The target is a PAS domain S-box protein from Halomonas.

Target sequence: MARLQAGDARFRAMLEGLPNIAVQGYDRQRRVIFWNEESAKLYGYSEEQAKGRQLEELIIPEAMRSQLVSRHQAWVVEGKPIPAGELVLRHRSGVGVPVYSYHVMLGEASGNPVMFCVDVPLDRKPA

Starting binder: QKKLDFLSKNKKKLKKAAKPLKKRYKEVKKEFKKSGYDDEEFKESYEFYSKLFLKVIKQILKALK

In silico complex, binder last:
Amino acid sequence: MARLQAGDARFRAMLEGLPNIAVQGYDRQRRVIFWNEESAKLYGYSEEQAKGRQLEELIIPEAMRSQLVSRHQAWVVEGKPIPAGELVLRHRSGVGVPVYSYHVMLGEASGNPVMFCVDVPLDRKPA
Amino acid sequence: QKKLDFLSKNKKKLKKAAKPLKKRYKEVKKEFKKSGYDDEEFKESYEFYSKLFLKVIKQILKALK
């Protein structure tokens, strides 16, 4: 039985119900496989709208897409983590979304790694 | 002054984010203790989610320093 599905309803709900913390999970092709309620509020896509879509086409500004894809691929292939940091991502409306983003890779040994992104909304930086 | 307000407000938001994560981490540990390791499937689920929460909490706490 798959570990992520077994015994998971209670624990998975803890991630889905986190207040003020947006959490997403992406498969090795960067397709959304987990999208909590705070992510839906923050980025303007419901779970249904986001699921299966690629990260770089959903909330990544166009100018950052190539680098994001390259960094994710380097993490999957070479184990080079994407560092946590301040980013301005993109709402469904096109408006910038300032966040501090953390990245965790799980399931690497299985050949089906999942990158979890944890975003904390920030106020905009001064000019 | 705007930079000082920005840093102070964002530090507060990061600290606020850490509190529910610490709470959830304690809840996962409590549930694991209640199980007593009798269910291998539950143990594997606990280890996966506790590692996830621990990694996330550590990253947030590092950012608050």

Every structure and binding outcome described here is a computational prediction, not a measurement.

## Trial 1: Position 60

What does Ile60Val do to predicted affinity for the target?

Result: It lowers it, so the starting binder remains the working design. Ile60, in the binder's second helix, rests against the target's Tyr102. With valine, the complex cannot be modelled reliably. Valine is one carbon smaller and may cover the aromatic ring too poorly.

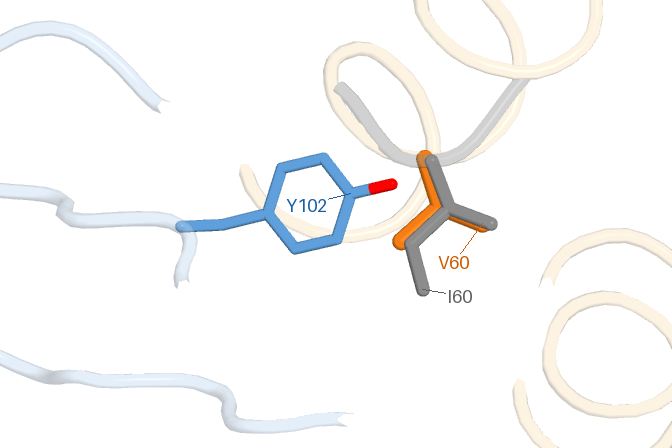
Ile60Val beside Tyr102, with the old side chain gray, the new one orange and target residues blue. Dashes in these pictures mark polar contacts in a single prediction; the text follows the consensus of the predictions, so the two can differ.

## Trial 2: Position 60

Is Ile60Met a good or bad idea for binding?

Result: A good idea, as predicted affinity rises, and the mutation enters the working design. Methionine keeps the contact with target Tyr102, and its longer, flexible chain may fit the ring better. Nearby, binder Gln59 gains a hydrogen bond to the backbone of target His103, while binder Ala63 loses contact with Tyr102.

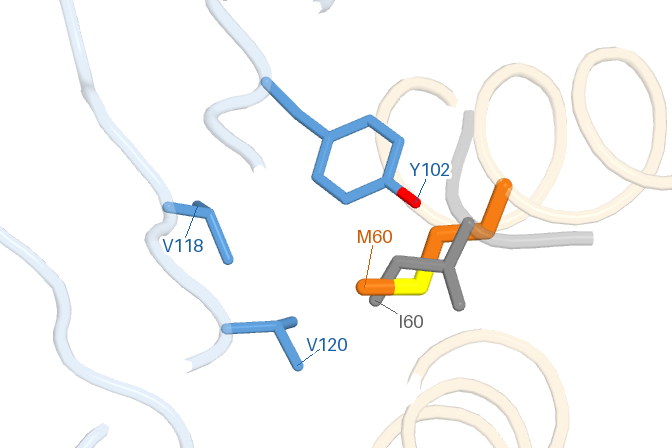
Ile60Met with target Tyr102, Val118 and Val120.

## Trial 3: Positions 46 and 56

Is the Tyr46Trp/Val56Asp variant predicted to be the better binder?

Result: No, it is predicted to be far worse and is dropped. In the binder's second helix, Tyr46 touches target Phe11 and Val56 touches target Val118. The variant has no dependable docked structure. Burying a charge against valine is probably costly, and tryptophan may be too bulky, but the two effects cannot be separated.

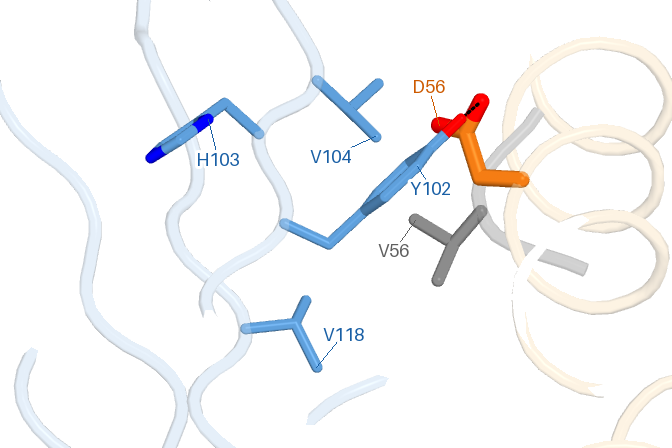
Val56Asp with target Tyr102, His103, Val104 and Val118.

## Trial 4: Positions 14 and 52

What is the verdict on Leu14Glu/Leu52Ile?

Result: Unfavorable, with much weaker predicted binding, so neither mutation stays. Leu14, in the binder's first helix, nestles against target Tyr100, Val120 and Leu122. Leu52, in the second, meets target Leu15, Val104 and Phe116. The variant's placement is uncertain. Glutamate brings charge into a nonpolar patch, while isoleucine branches closer to the backbone, and either could spoil the fit.

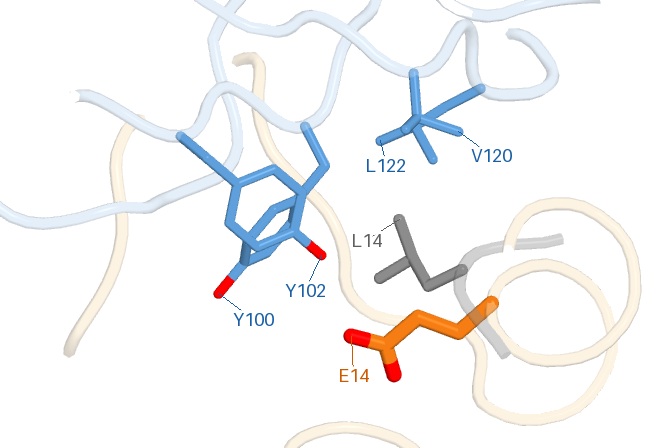
Leu14Glu laid onto the earlier design's pose, with target Tyr100, Tyr102, Val120 and Leu122.

## Trial 5: Positions 14 and 44

Does Leu14Glu/Glu44Tyr reduce the binder's predicted affinity?

Result: Yes, it seems to fall sharply, and the pair is discarded. Again no convincing complex emerges. Glu44, in the binder's second helix, only grazes target Arg3, whereas Leu14 sits among nonpolar target side chains. Two large losses sharing Leu14Glu make that charge the likely cause, although it is never tested alone.

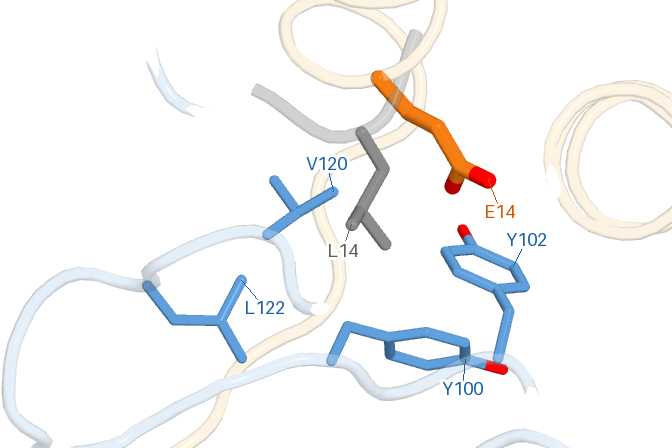
Leu14Glu superimposed on the earlier pose, beside target Tyr100, Tyr102, Val120 and Leu122.

## Trial 6: Positions 42 and 45

What does Phe42Met/Ser45Lys do to affinity?

Result: It leaves predicted affinity about the same, and the working design stands. In the binder's second helix, position 42 trades target Arg10 and Phe11 for Arg3 and Gly7. Lys45 keeps serine's contact with Phe11 and adds a salt bridge to target Asp8. The new charge pair may offset the lost aromatic packing.

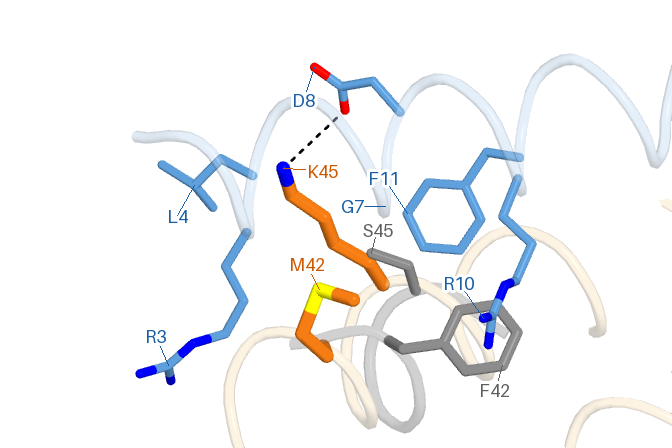
Phe42Met/Ser45Lys with target Arg3, Gly7, Asp8, Arg10 and Phe11.

## Trial 7: Position 46

Is Tyr46Glu a good or bad idea for binding?

Result: A bad idea, as predicted binding drops steeply, and tyrosine stays. Binder Tyr46 lies against target Phe11, and with glutamate the binder finds no well-defined position. A carboxylate is probably a poor substitute for a ring beside this hydrophobic residue.

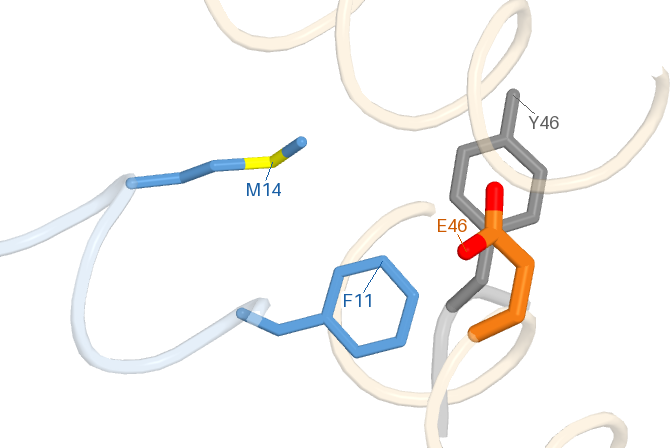
Tyr46Glu with target Phe11 and Met14.

## Trial 8: Positions 45 and 63

Is the Ser45Asp/Ala63Thr variant predicted to be the better binder?

Result: Yes, it is predicted better and becomes the working design. Binder Asp45 still touches target Phe11, and adds a salt bridge to Arg3 and a hydrogen bond to the Asp8 backbone. Near the binder's C-terminus, Ala63 hardly reaches target Tyr100, but threonine packs against it and hydrogen-bonds to Tyr102. Either mutation could explain the gain, which comes despite binder Tyr46 losing contact with Phe11.

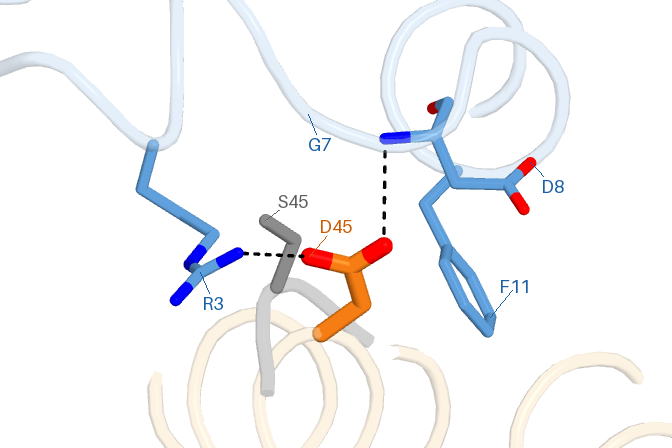
Ser45Asp with target Arg3, Gly7, Asp8 and Phe11.

## Trial 9: Positions 53 and 55

What is the verdict on Phe53Tyr/Lys55Ser?

Result: Favorable, with improved predicted binding, so both mutations carry forward. These second-helix positions keep their target partners, Leu15 for Tyr53 and Val104 for Ser55. Binder Val56 gains contact with target Tyr102, and binder Leu52 loses target Leu106. A small serine may let the helix settle against the target's strands, but the contacts offer no clear explanation.

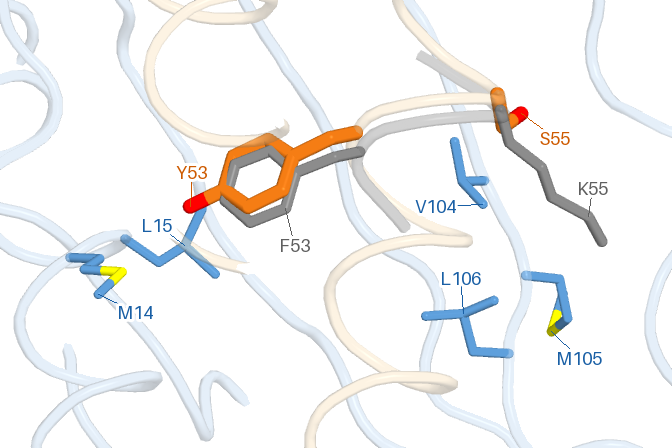
Phe53Tyr/Lys55Ser with target Met14, Leu15, Val104 and Leu106.

## Trial 10: Positions 20 and 52

Does Pro20Ala/Leu52Tyr reduce the binder's predicted affinity?

Result: Yes, it appears to decrease greatly, and the working design is unchanged. Pro20, in the binder's first helix, leans on target Pro19, while alanine merely brushes that loop. Binder Tyr52 keeps target Val104 and reaches Leu106, but gives up Leu15 and Phe116. The ring may be too large for leucine's niche, though losing proline could also matter.

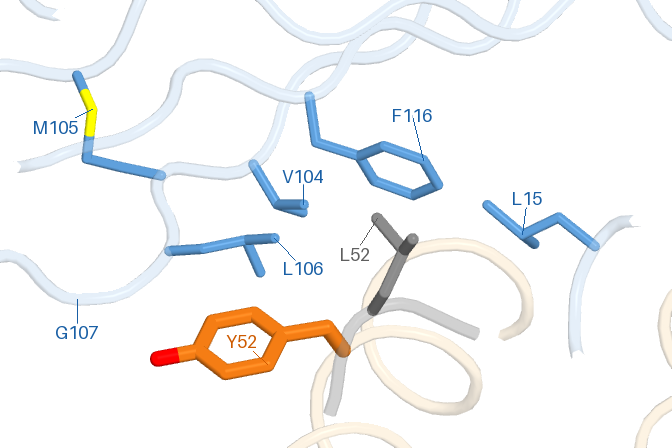
Leu52Tyr with target Leu15, Val104, Leu106 and Phe116.

## Trial 11: Positions 48 and 60

What does Phe48Tyr/Met60Val do to affinity?

Result: It lowers predicted affinity severely, and the pair is set aside. Phe48, in the binder's second helix, fits among target Arg3, Leu4, Leu106 and Phe116, while Met60 covers target Tyr102. No trustworthy arrangement is found for the variant. Valine at 60 already fared poorly alone, so this trial cannot show what the added hydroxyl at 48 costs.

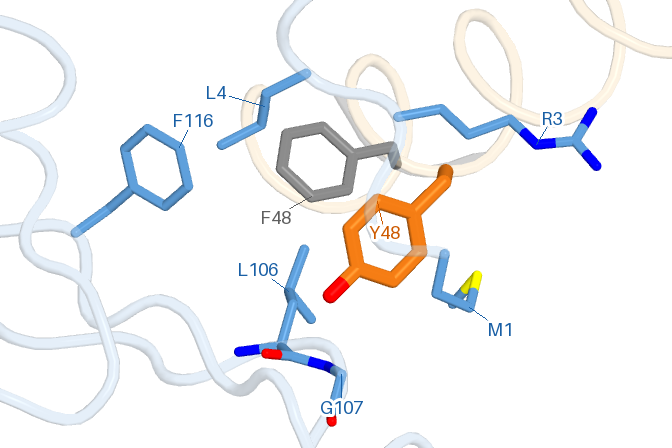
Phe48Tyr with target Arg3, Leu4, Leu106 and Phe116.

## Trial 12: Positions 20 and 21

Is Pro20Ala/Leu21Tyr a good or bad idea for binding?

Result: A bad idea, since predicted binding drops, and neither mutation is kept. In the binder's first helix, Leu21 touches target Ile21, and tyrosine extends this to Leu18 and Val118. However, Ala20 loses proline's contact with target Pro19, and binder Val56 leaves target Tyr102. Both variants containing Pro20Ala fare worse, which suggests, without proving, that the proline is useful.

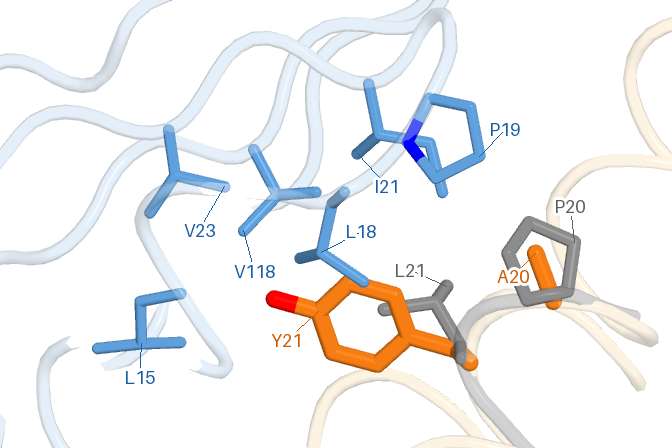
Pro20Ala/Leu21Tyr with target Leu18, Pro19, Ile21 and Val118.

## Trial 13: Positions 44 and 48

Is the Glu44Gln/Phe48Ile variant predicted to be the better binder?

Result: No, it is predicted comparable, so the working design stays. Binder Gln44 still touches target Arg3 but cannot form glutamate's salt bridge. Binder Ile48 keeps target Leu4 and picks up Phe11, while losing Arg3, Leu106 and Phe116. Apparently the salt bridge is dispensable here, and another nonpolar side chain can serve at 48.

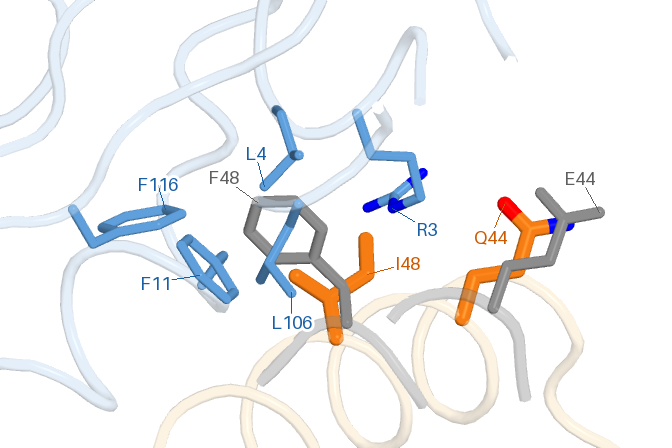
Glu44Gln/Phe48Ile with target Arg3, Leu4, Phe11, Leu106 and Phe116.

## Trial 14: Positions 6 and 31

What is the verdict on Phe6Thr/Glu31Tyr?

Result: Favorable, as predicted binding improves, and both first-helix mutations join the working design. Binder Phe6 touches target Glu86 and Leu122, whereas threonine has no lasting partner. Binder Tyr31 gives up a salt bridge to target Arg10, but hydrogen-bonds to Asp8 and lies across Asp8, Arg10, Phe11 and Met14. Binder Asn10 also gains a hydrogen bond to Glu86. Tyrosine's broad coverage is a plausible cause, but Thr6 may help by making room for Asn10.

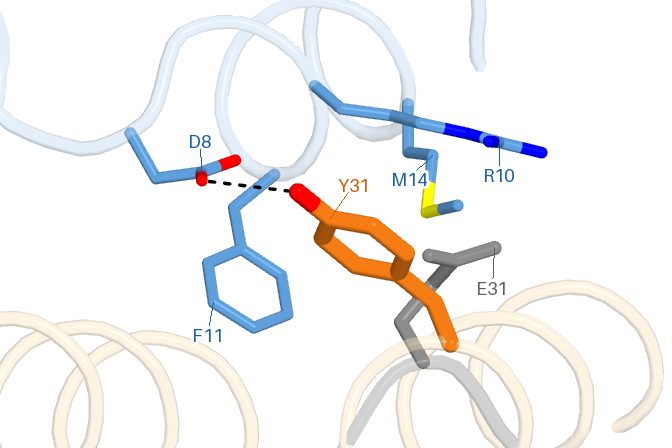
Glu31Tyr with target Asp8, Arg10, Phe11 and Met14.

## Trial 15: Positions 46 and 60

Does Tyr46Phe/Met60Ile reduce the binder's predicted affinity?

Result: No, it seems steady, and the working design is retained. Binder Phe46 still meets target Phe11, and binder Ile60 still meets target Tyr102. The ring at 46 seems to matter more than its hydroxyl. Methionine's earlier advantage may depend on context, or Phe46 may compensate for its loss.

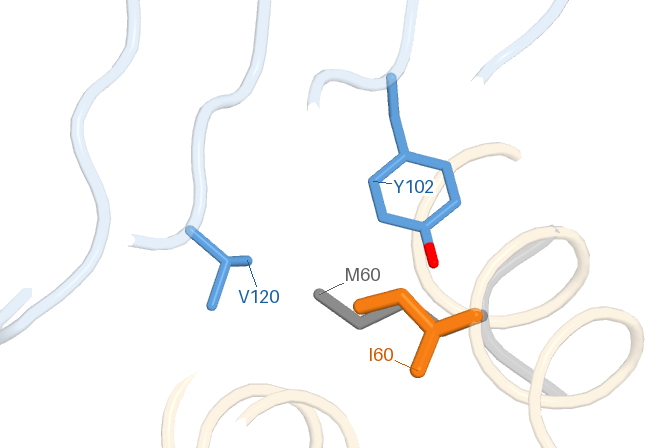
Met60Ile with target Tyr102 and Val120.

## Trial 16: Position 48

What does Phe48Tyr alone do to affinity?

Result: It lowers predicted affinity greatly, so phenylalanine stays. One added hydroxyl leaves the binder without a credible docking position. The pocket formed by target Arg3, Leu4, Leu106 and Phe116 tolerated isoleucine in a paired change, so it probably lacks either room or a hydrogen-bond partner for that hydroxyl.

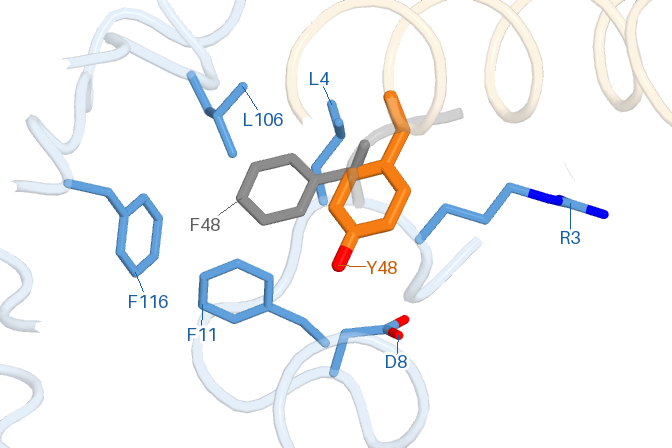
Phe48Tyr with target Arg3, Leu4, Phe11, Leu106 and Phe116.

## Trial 17: Positions 27 and 53

Is Glu27Asp/Tyr53Asp a good or bad idea for binding?

Result: A bad idea, with a large fall in predicted binding, and the pair is dropped. Glu27, in the binder's first helix, scarcely contacts target Met14, while binder Tyr53 rests on target Leu15. The variant's binding mode is unresolved. Replacing a ring with a short, charged side chain beside leucine is the likelier problem, though it is not isolated.

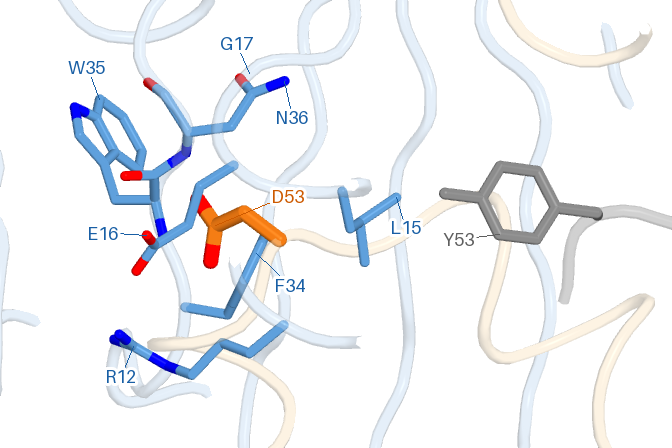
Tyr53Asp laid onto the earlier design's pose, with target Arg12, Leu15 and Glu16.

## Trial 18: Position 55

Is the Ser55Met variant predicted to be the better binder?

Result: No, it is predicted to be far worse, and serine remains. Both side chains touch target Val104. Farther away, binder Tyr31 loses target Asp8, and binder Asn10 swaps its hydrogen bond to target Glu86 for one to the Asp123 backbone. A long side chain may nudge the binder out of place, consistent with the earlier gain when lysine gave way to serine, but the local contacts do not explain so large a loss.

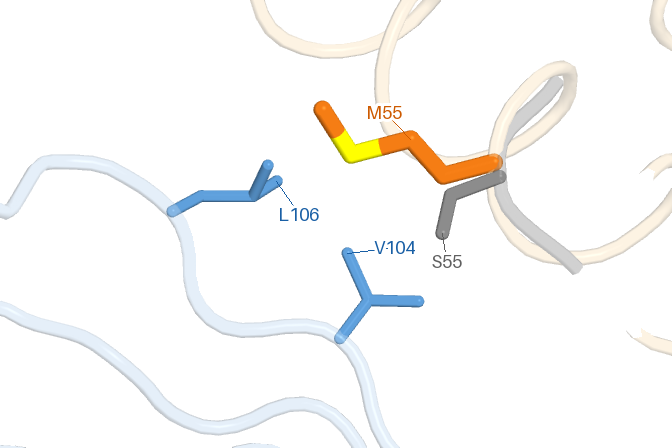
Ser55Met with target Val104 and Leu106.

## Trial 19: Positions 42 and 51

What is the verdict on Phe42Ser/Lys51Arg?

Result: Unfavorable, with far weaker predicted binding, so neither mutation is adopted. Binder Phe42 lies against target Asp8 and Phe11, but serine makes no stable contact. Arg51, also in the second helix, keeps lysine's contact with target Leu106 and adds a salt bridge to Glu108. Binder Pro20, Leu21 and Arg24 each lose a packing contact. The new charge pair probably cannot repay the lost nonpolar contact.

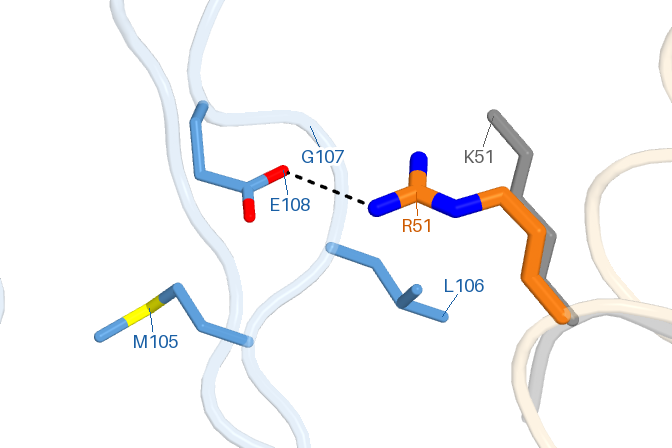
Lys51Arg with target Met105, Leu106, Gly107 and Glu108.

## The final design

The best design is the one from trial 14, predicted to bind far better than the start and with a confidently modelled interface. It carries Phe6Thr/Glu31Tyr/Ser45Asp/Phe53Tyr/Lys55Ser/Ile60Met/Ala63Thr.

Final binder: QKKLDTLSKNKKKLKKAAKPLKKRYKEVKKYFKKSGYDDEEFKEDYEFYSKLYLSVIKQMLKTLK

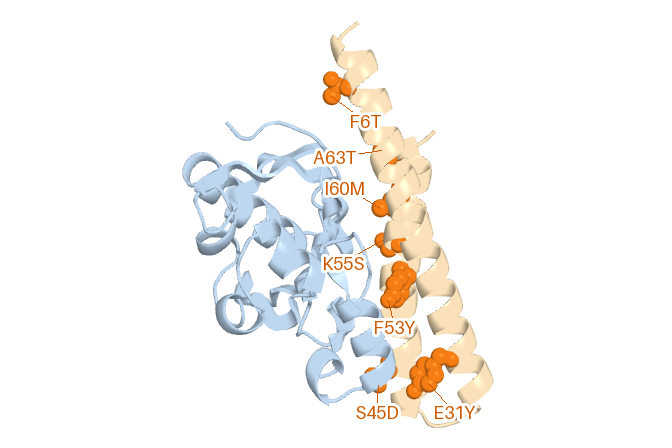
The final complex, with the target pale blue, the binder pale orange and side chains that differ from the start as orange spheres.

## What this target wants

The predictions favor nonpolar coverage of two target surfaces. On the helical surface around Phe11, Met14 and Leu15, they favor tyrosine at binder positions 31 and 53, tyrosine or phenylalanine at 46, and a sizeable nonpolar residue at 42. Against the strands carrying Tyr100, Tyr102, Val104, Val118 and Val120, they favor binder Leu14, Val56, a small serine at 55, and methionine or possibly isoleucine at 60. Binder Phe48 and Leu52 bridge the two surfaces, and Pro20 and Leu21 meet the target loop around Pro19.

At the edges, the predictions favor polar partners: binder Asp45 for target Arg3, Tyr31's hydroxyl for Asp8, and Thr63 for Tyr102. Each arrived in a paired change, so individual credit is uncertain.

The clearest mutations to avoid, each predicted to weaken binding on its own, are glutamate at 46, tyrosine at 48, methionine at 55 and valine at 60. Paired changes also argue against acidic residues at 14, 53 and 56, replacing Pro20 or Leu52, and shrinking Phe42 to serine.